User: This site mixes exposed aromatic side chains with polar loops and scattered charges. How can a binder cover the greasy parts while giving buried polar groups a partner? The target is an alpha/beta fold hydrolase from Synechococcaceae.

Target: MNNAYLYLHGFASGPTSSKGVYLTEQMQALGLTLECLDFNIGGFESLTISRQVEQTLAAMGDQPATVIGSSLGGLTAAWAAERSRQVERLILLAPAFQFTHIMAQSLGTDALAAWEQTGSRPFFHYVEGRELNLDYSFWRDALSLDEQQLQRPLPTLIIHGRGDDVVPLDVSSTYAASRPWVELRSVTSDHSLSDQKQVIWELLQAFCDLVPAQP

Starting minibinder: MEITQKELEKLFDELEKASEKGDVKKASKIYDILEKNKSEIIAFYKKKLKSKDPLDRIFAAYVLAMLYAAFGELDFENQGKYYSIFKKLAEKR

Co-folded model of the target and the binder:
Amino acid sequence: MNNAYLYLHGFASGPTSSKGVYLTEQMQALGLTLECLDFNIGGFESLTISRQVEQTLAAMGDQPATVIGSSLGGLTAAWAAERSRQVERLILLAPAFQFTHIMAQSLGTDALAAWEQTGSRPFFHYVEGRELNLDYSFWRDALSLDEQQLQRPLPTLIIHGRGDDVVPLDVSSTYAASRPWVELRSVTSDHSLSDQKQVIWELLQAFCDLVPAQP
Amino acid sequence: MEITQKELEKLFDELEKASEKGDVKKASKIYDILEKNKSEIIAFYKKKLKSKDPLDRIFAAYVLAMLYAAFGELDFENQGKYYSIFKKLAEKR
């Protein structure tokens, strides 16, 4: 059975981010292709989580898919799985569950109010290396996405850092507690998981029953 | 491993070039070096924000914003903090 492997990057990032590049390299060594989506296609100014979900669904074509997502890309992956049974497995890296709460806490009430008032707010964009404006419709879309509706049972692996000061481990513990199909693996790391890439790869291989390509 | 400012600037330039070419193997190697030294690099540039050389301060602020964007997705407080410093320093020049 052919399986599509997709990687979904985080907010204001891109397909050449650290974890995406690393996993692409590891997958290539097994003769597999990881498609790293670019959520900047269509422009950052008009981005919504719903647009990211639509791009993910389109990228699967007609194939069963294993979807790997980091941070906001992890939340996007969970929504893609809710909306299409073609998504057969999820691997979520520090997924940004309870997203509107996390984002509101990180921005602060003054910045959030100003965003609504002006309709647009600058965010630092990693790929562009500068601030890009984001329309307030992103926030409205995020508020419209009720995470309690994420109830489709499918094999799900969450890897989350115990020292994550950006998206607390507790959001993943809470998500997993009511969802018996979810396996949560906590590791000693921060939100980036940057010192745990080899562990991520080992857990992914075991979860997906991947066999190393040997010469 | 101890990384000098000159070596770090070279790594950022090489990373940009590798990403533009789609050289996954080279980009992955450079990310690994940066990530293994993340805390040391952040500490170094936080100290450089107090340098007597204004160009050192401008560069440090930008690098810190980039590092928090690369490794601290959704950490808007730190991204905004350092990019705001960068803009203020750059405007005075």

Expert: We can compare each step's binder substitutions with the reference, the best design so far. All structures and binding effects here come from computation, not measurement.

User: After Ala70→Met + Asp75→Val, does the binder attach better?

Expert: No, it is predicted to attach far less well. Ala70, in helix 3, rests against target Tyr126, and loop residue Asp75 against target Val166. The variant has no reliable placement, and neither substitution can be singled out.

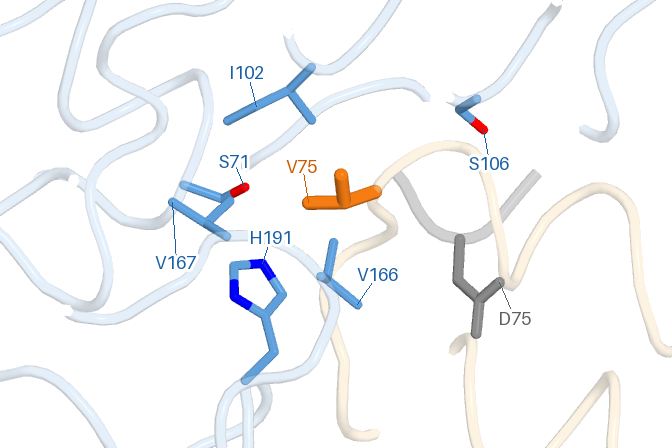
Asp75→Val near target Ser106, Val166 and His191, with the old side chain gray, the new orange and target residues blue. The close-ups each come from a single predicted structure, whose polar contacts are dashed; only those that persist from model to model count as bonds in the text.

User: I'm tempted to drop Asp75→Ala. Would I miss a better binder?

Expert: No, predicted binding falls sharply. Ala75 trades target Val166 for a backbone hydrogen bond to target Tyr126, while binder Tyr31 and Tyr62 lose hydrogen bonds. Aspartate may help shape the binder's loop.

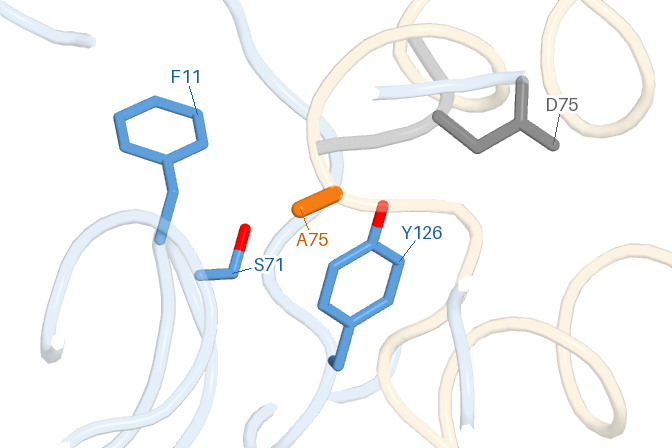
Asp75→Ala, binders superimposed, with target Phe11, Ser71 and Tyr126.

User: Should we expect improvement from Glu73→Tyr + Tyr83→Ser?

Expert: No, expect a large decline. Loop residue Glu73 touches target Gly10 and His191, while Tyr83, in helix 4, covers target Phe124, Arg130 and Glu131. No convincing pose remains; crowding the loop or removing the ring could be responsible.

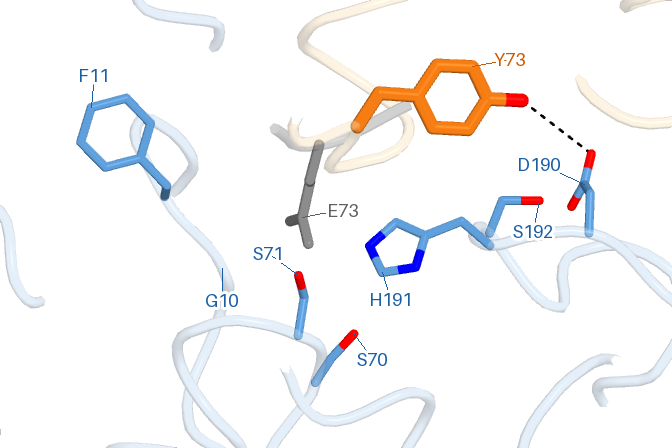
Glu73→Tyr near target Gly10, Ser71 and His191.

User: Does Glu73→Asp make it attach better?

Expert: Yes, it is predicted to attach better. Glutamate touches target Gly10 and bonds to His191 through its own backbone. Aspartate nestles against target Phe11 and hydrogen-bonds to that residue's backbone, Ser71 and His191. The shorter arm seems to position the carboxylate well, although binder Asp75 loses contact with target Val166. This becomes the reference.

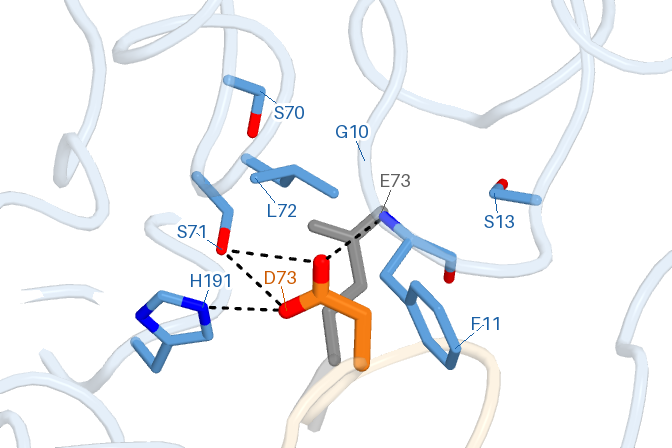
Glu73→Asp among target Gly10, Phe11, Ser71 and His191.

User: Would dropping Tyr31→Glu + Ala70→Ile cost us a better binder?

Expert: No, predicted binding is much weaker. Tyr31, in helix 2, lies across target Ser17, Ser18 and Val21, hydrogen-bonding to Tyr126 and the Thr16 backbone. Glutamate keeps the bond to target Tyr126 but shifts the other to Ser18, covering less. Ile70 still meets target Tyr126, so its share is unclear.

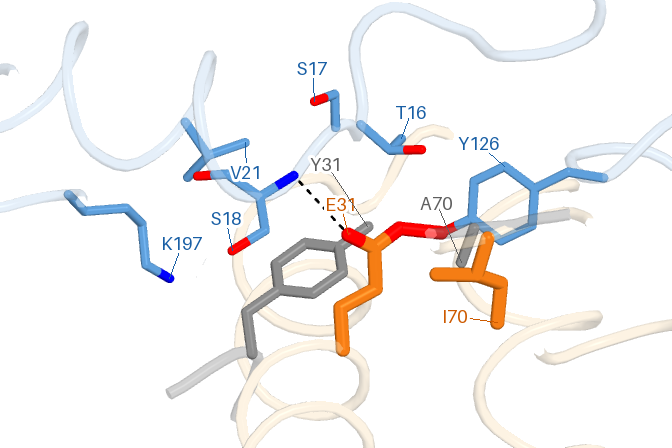
Tyr31→Glu + Ala70→Ile with target Thr16, Ser18 and Tyr126.

User: If we introduce Ala65→Gln, should the binder improve?

Expert: No, expect a steep decline. Ala65, in helix 3, sits against target Phe124. With glutamine, the binder docks differently and this position meets target Thr16. A longer, polar side chain probably cannot fit against the ring.

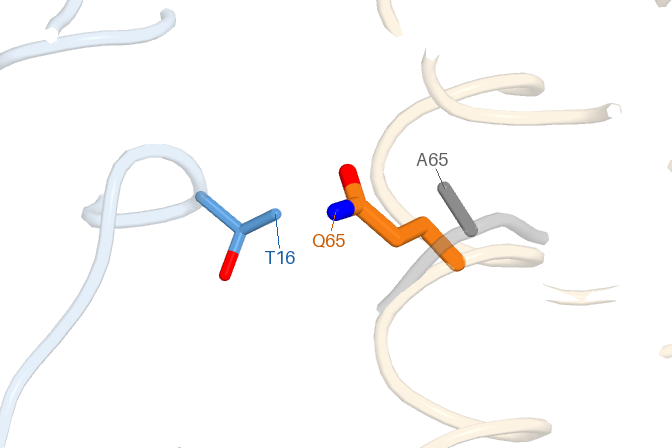
Ala65→Gln, binders superimposed, with target Thr16.

User: Is attachment better after Tyr31→Phe?

Expert: No, modelled attachment is far poorer. Without the hydroxyl, the bonds to target Thr16 and Tyr126 disappear, and the ring touches only Tyr126. Binder Ser28 also loses its bond to target Glu25. Together with the glutamate variant, this suggests that both ring and hydroxyl matter.

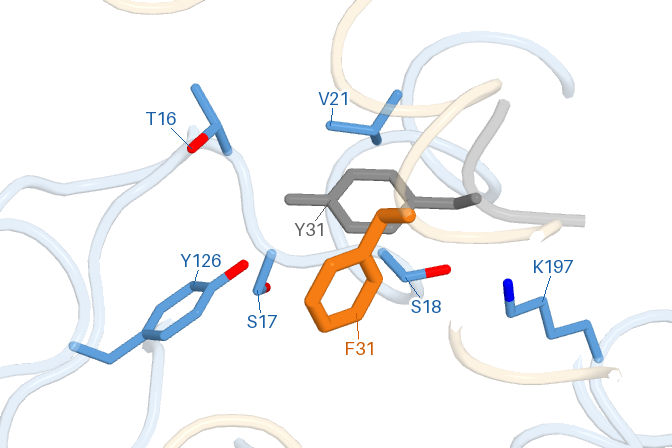
Tyr31→Phe near target Thr16, Ser18 and Tyr126.

User: Would skipping Glu77→Ser mean missing a better binder?

Expert: No, computed binding drops heavily. Glu77, in helix 4, only grazes target Ser106, and serine merely brushes Ser106, Asp165 and Val166. Binder Ala65 loses target Phe124, but the contacts hardly explain so large an effect.

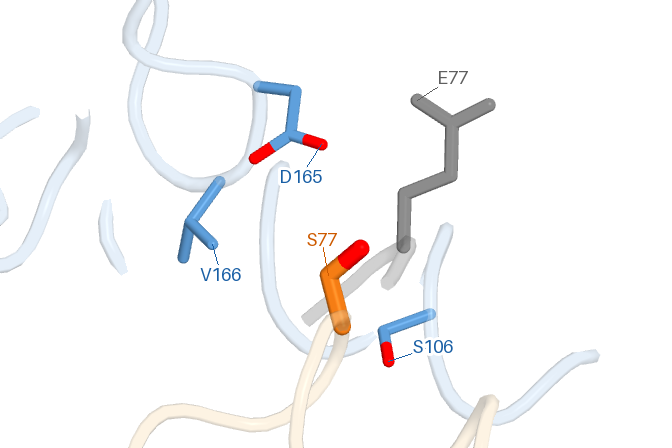
Glu77→Ser, binders superimposed, with target Ser106, Asp165 and Val166.

User: Should Ser28→Asn + Tyr62→Trp bring an improvement?

Expert: Yes, improvement is expected. In helix 2, Asn28 keeps serine's hydrogen bond to target Glu25 and also reaches Val21 and Tyr22, touching them and bonding to their backbone. In helix 3, Trp62 retains tyrosine's bond to the target Gly129 backbone but loses the packing there. The amide's reach plausibly helps, though neither substitution is isolated. Both enter the reference.

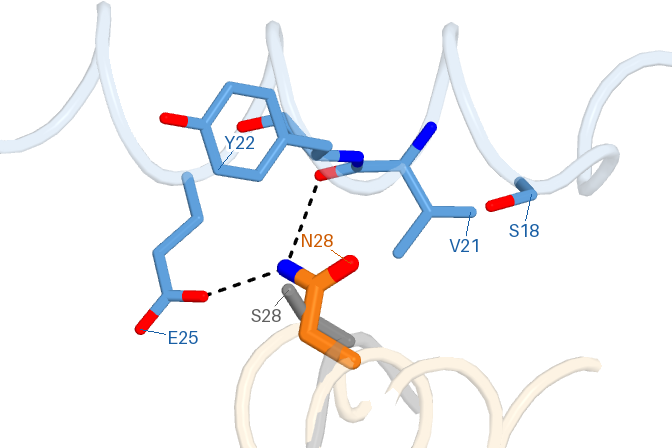
Ser28→Asn beside target Val21, Tyr22 and Glu25.

User: Does the binder attach better with Val24→Ala + Lys38→Val?

Expert: No, it is predicted to attach far worse, with no dependable pose. Both belong to helix 2: Val24 contacts target Val21, Thr24 and Glu25, while Lys38 forms a salt bridge with target Asp190 and hydrogen bonds with Ser192 and Ser194. Reduced packing at position 24 may contribute, but the effects cannot be separated.

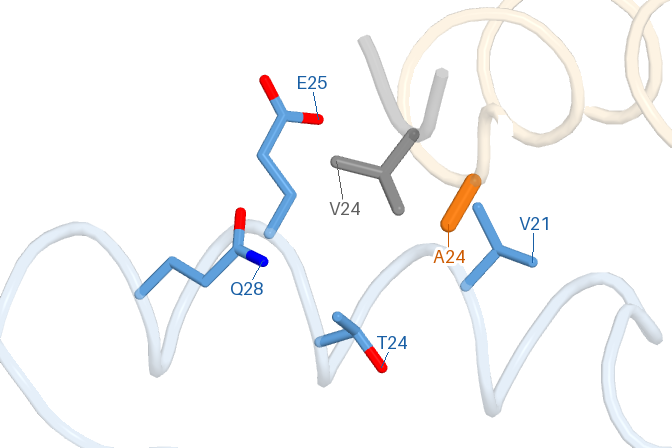
Val24→Ala, binders superimposed, near target Val21, Thr24 and Glu25.

User: Can I drop Ala65→Glu + Lys87→Ala without missing a better binder?

Expert: Yes, predicted binding declines greatly. Position 65 again leaves target Phe124 for Thr16 in a different pose, and Ala87, in helix 4, loses lysine's salt bridge to target Glu131. The resemblance to the glutamine variant suggests crowding at position 65.

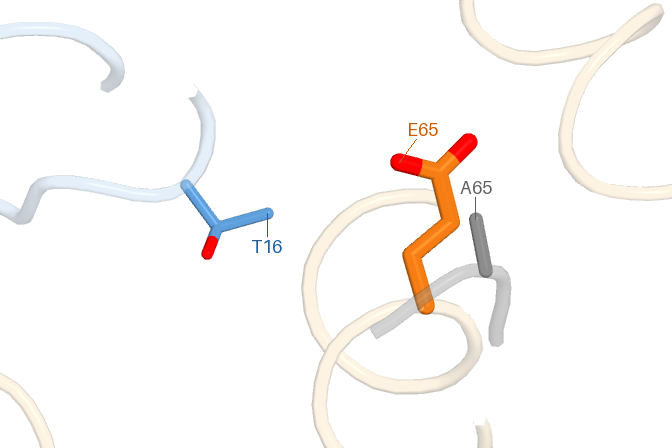
Ala65→Glu, binders superimposed, with target Thr16.

User: Would we expect Ser19→Leu to help?

Expert: No, expect a large decline. This helix 1 position touches target Thr16 either way, but binder Asp73 loses its packing against target Gly10 and Phe11. A branched hydrophobe may nudge the binder out of place.

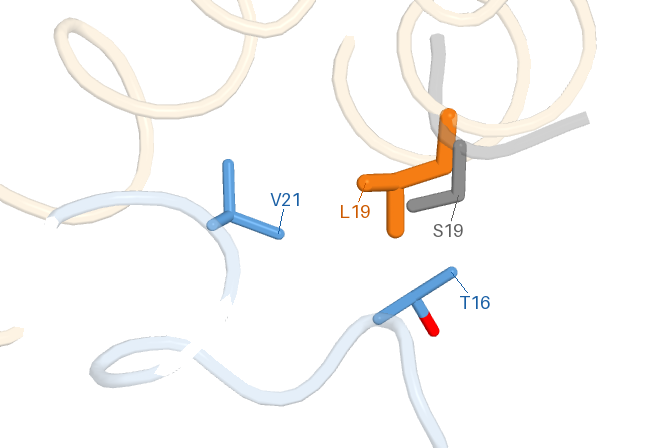
Ser19→Leu beside target Thr16 and Val21.

User: Does Phe71→Tyr + Asp75→Phe improve attachment?

Expert: No, predicted attachment is much worse. The pose shifts: position 71, in helix 3, moves from target Ser192 to Ser18 and Ser194, while Phe75 scarcely reaches target Tyr126. Binder Glu35 loses its salt bridge to target Lys197. Losing Asp75 could suffice, as the alanine variant suggests.

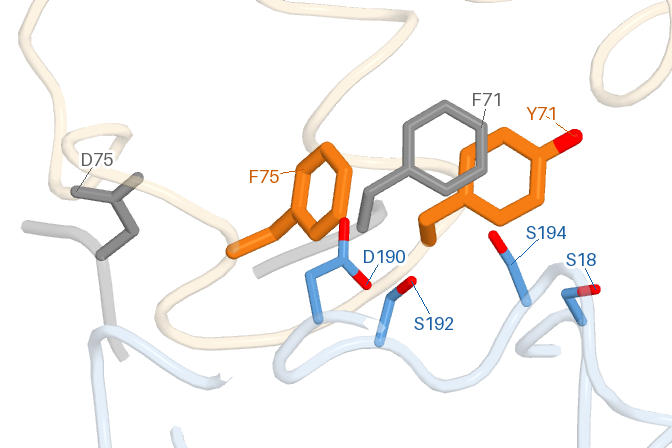
Phe71→Tyr + Asp75→Phe, binders superimposed, with target Ser18, Ser192 and Ser194.

User: If I leave out Gly72→Leu + Asp73→His, do I lose a better binder?

Expert: No, modelled binding deteriorates badly, and the placement becomes uncertain. Gly72 only skims target Val166 and His191, but may let the loop turn tightly. Histidine replaces the carboxylate suited to target Phe11, Ser71 and His191. Either substitution could be responsible.

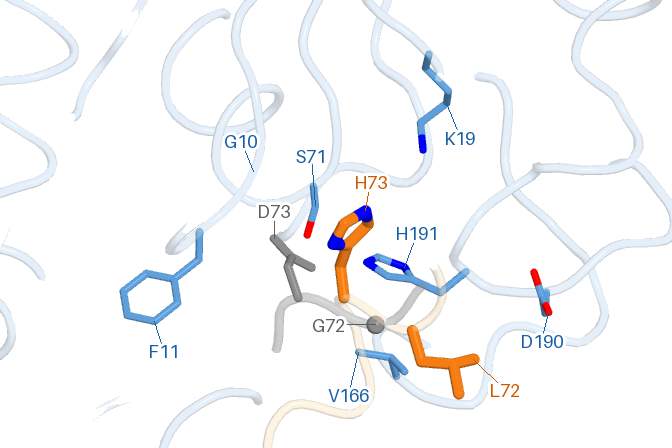
Gly72→Leu + Asp73→His, binders superimposed, near target Phe11, Ser71 and His191.

User: Should we expect a gain from Ser19→Gln + Lys87→Glu?

Expert: No, expect no meaningful change. Gln19 keeps the contact with target Thr16 and adds a bond to its backbone, while Glu87 replaces the salt bridge to target Glu131 with neighbouring like charges. These may cancel, or both matter little. The reference stays.

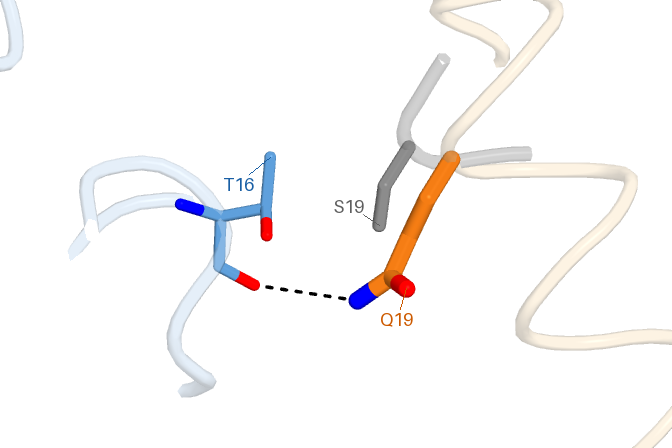
Ser19→Gln beside target Thr16.

User: Does it attach better after Glu9→Lys?

Expert: No, predicted attachment is about as before. Neither side chain at this helix 1 position keeps in contact with the target, which probably explains why reversing the charge matters little.

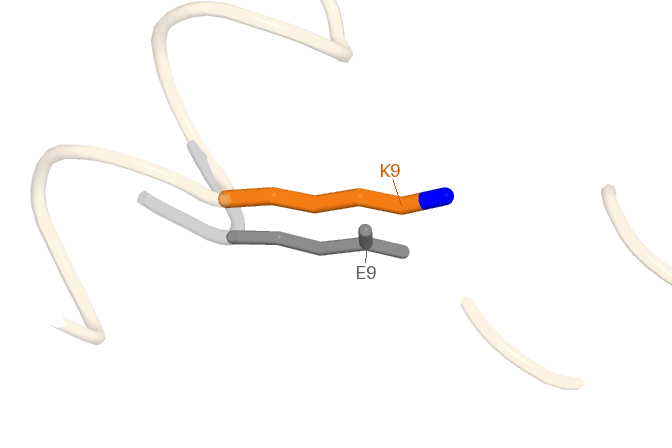
Glu9→Lys, with no target residue near enough to draw.

User: I'm tempted to drop Leu74→Ile. Would I miss an improvement?

Expert: No, predicted binding is far weaker. Both loop residues touch target Phe11 and Phe99, but isoleucine adds contact with Ser71 and loses leucine's backbone hydrogen bond to target Ser106. Branching nearer the backbone may distort the loop.

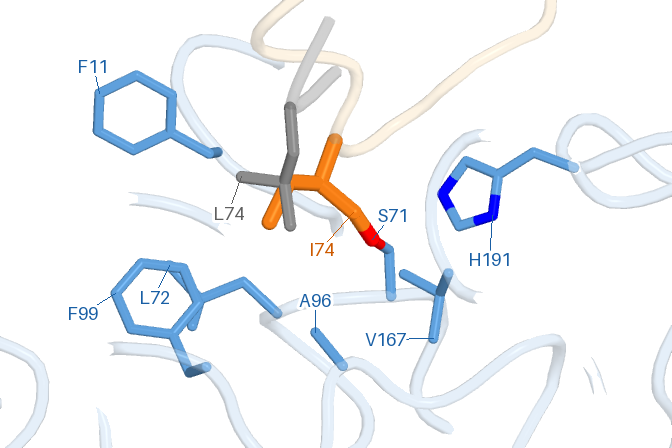
Leu74→Ile among target Phe11, Ser71 and Phe99.

User: If we introduce Lys38→Ile + Phe71→Leu, should the binder improve?

Expert: Yes, improvement is expected. Ile38 gives up lysine's bonds to target Asp190, Ser192 and Ser194, with no lasting contact in return. Leu71 replaces phenylalanine's packing against target Ser192 with a hydrogen bond between their backbones. The smaller side chain may allow a closer approach, though the credit cannot be divided. Both join the reference.

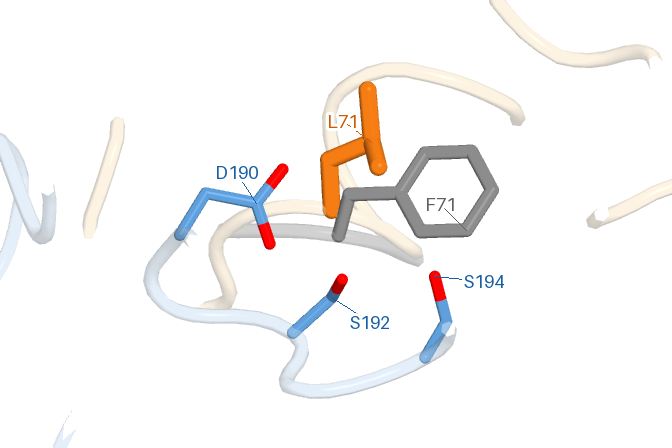
Phe71→Leu near target Asp190, Ser192 and Ser194.

User: Which design comes out best overall?

Expert: The one carrying Ser28→Asn + Lys38→Ile + Tyr62→Trp + Phe71→Leu + Asp73→Asp's short carboxylate in place of Glu73. It has a confident modelled interface and is predicted to bind far better than the start.

Final sequence: MEITQKELEKLFDELEKASEKGDVKKANKIYDILEKNISEIIAFYKKKLKSKDPLDRIFAAWVLAMLYAALGDLDFENQGKYYSIFKKLAEKR

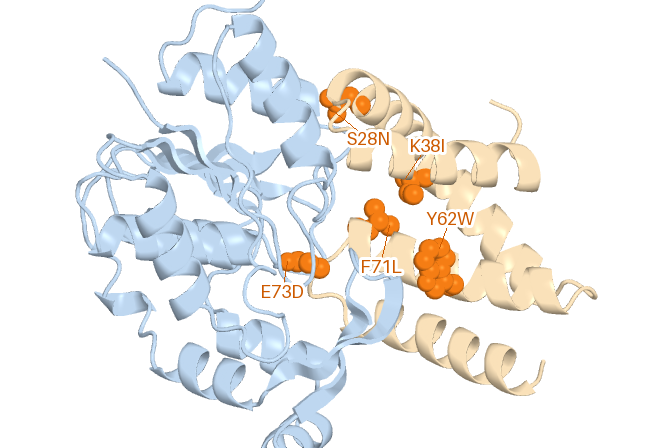
The whole final complex, with the target pale blue, the binder pale orange and side chains differing from the start as orange spheres.

User: What does this target want from a binder?

Expert: The predictions favor a short carboxylate at binder position 73, bonding to target Phe11, Ser71 and His191. Nearby, binder Leu74 and Phe76 cover the hydrophobic patch around target Phe11, with their backbones bonded to target Ser106.

Along helix 2, they favor tyrosine at 31 and an amide at 28 for the target's exposed backbone, with binder Val24 against target Val21 and binder Glu35 paired with target Lys197. Binder Ala65, Met66, Ala69, Ala70 and Tyr83 cover target Phe124 and Tyr126, and position 65 appears to need a small side chain. Trp62, Ile38 and Leu71 are supported only in their pairs, while the binder's salt bridges from positions 38 and 87 look dispensable.

The predictions argue against long polar residues at binder position 65, leucine at 19, isoleucine at 74 and removing the hydroxyl at 31. They also favor keeping binder Asp75 and Glu77, however little these touch the target.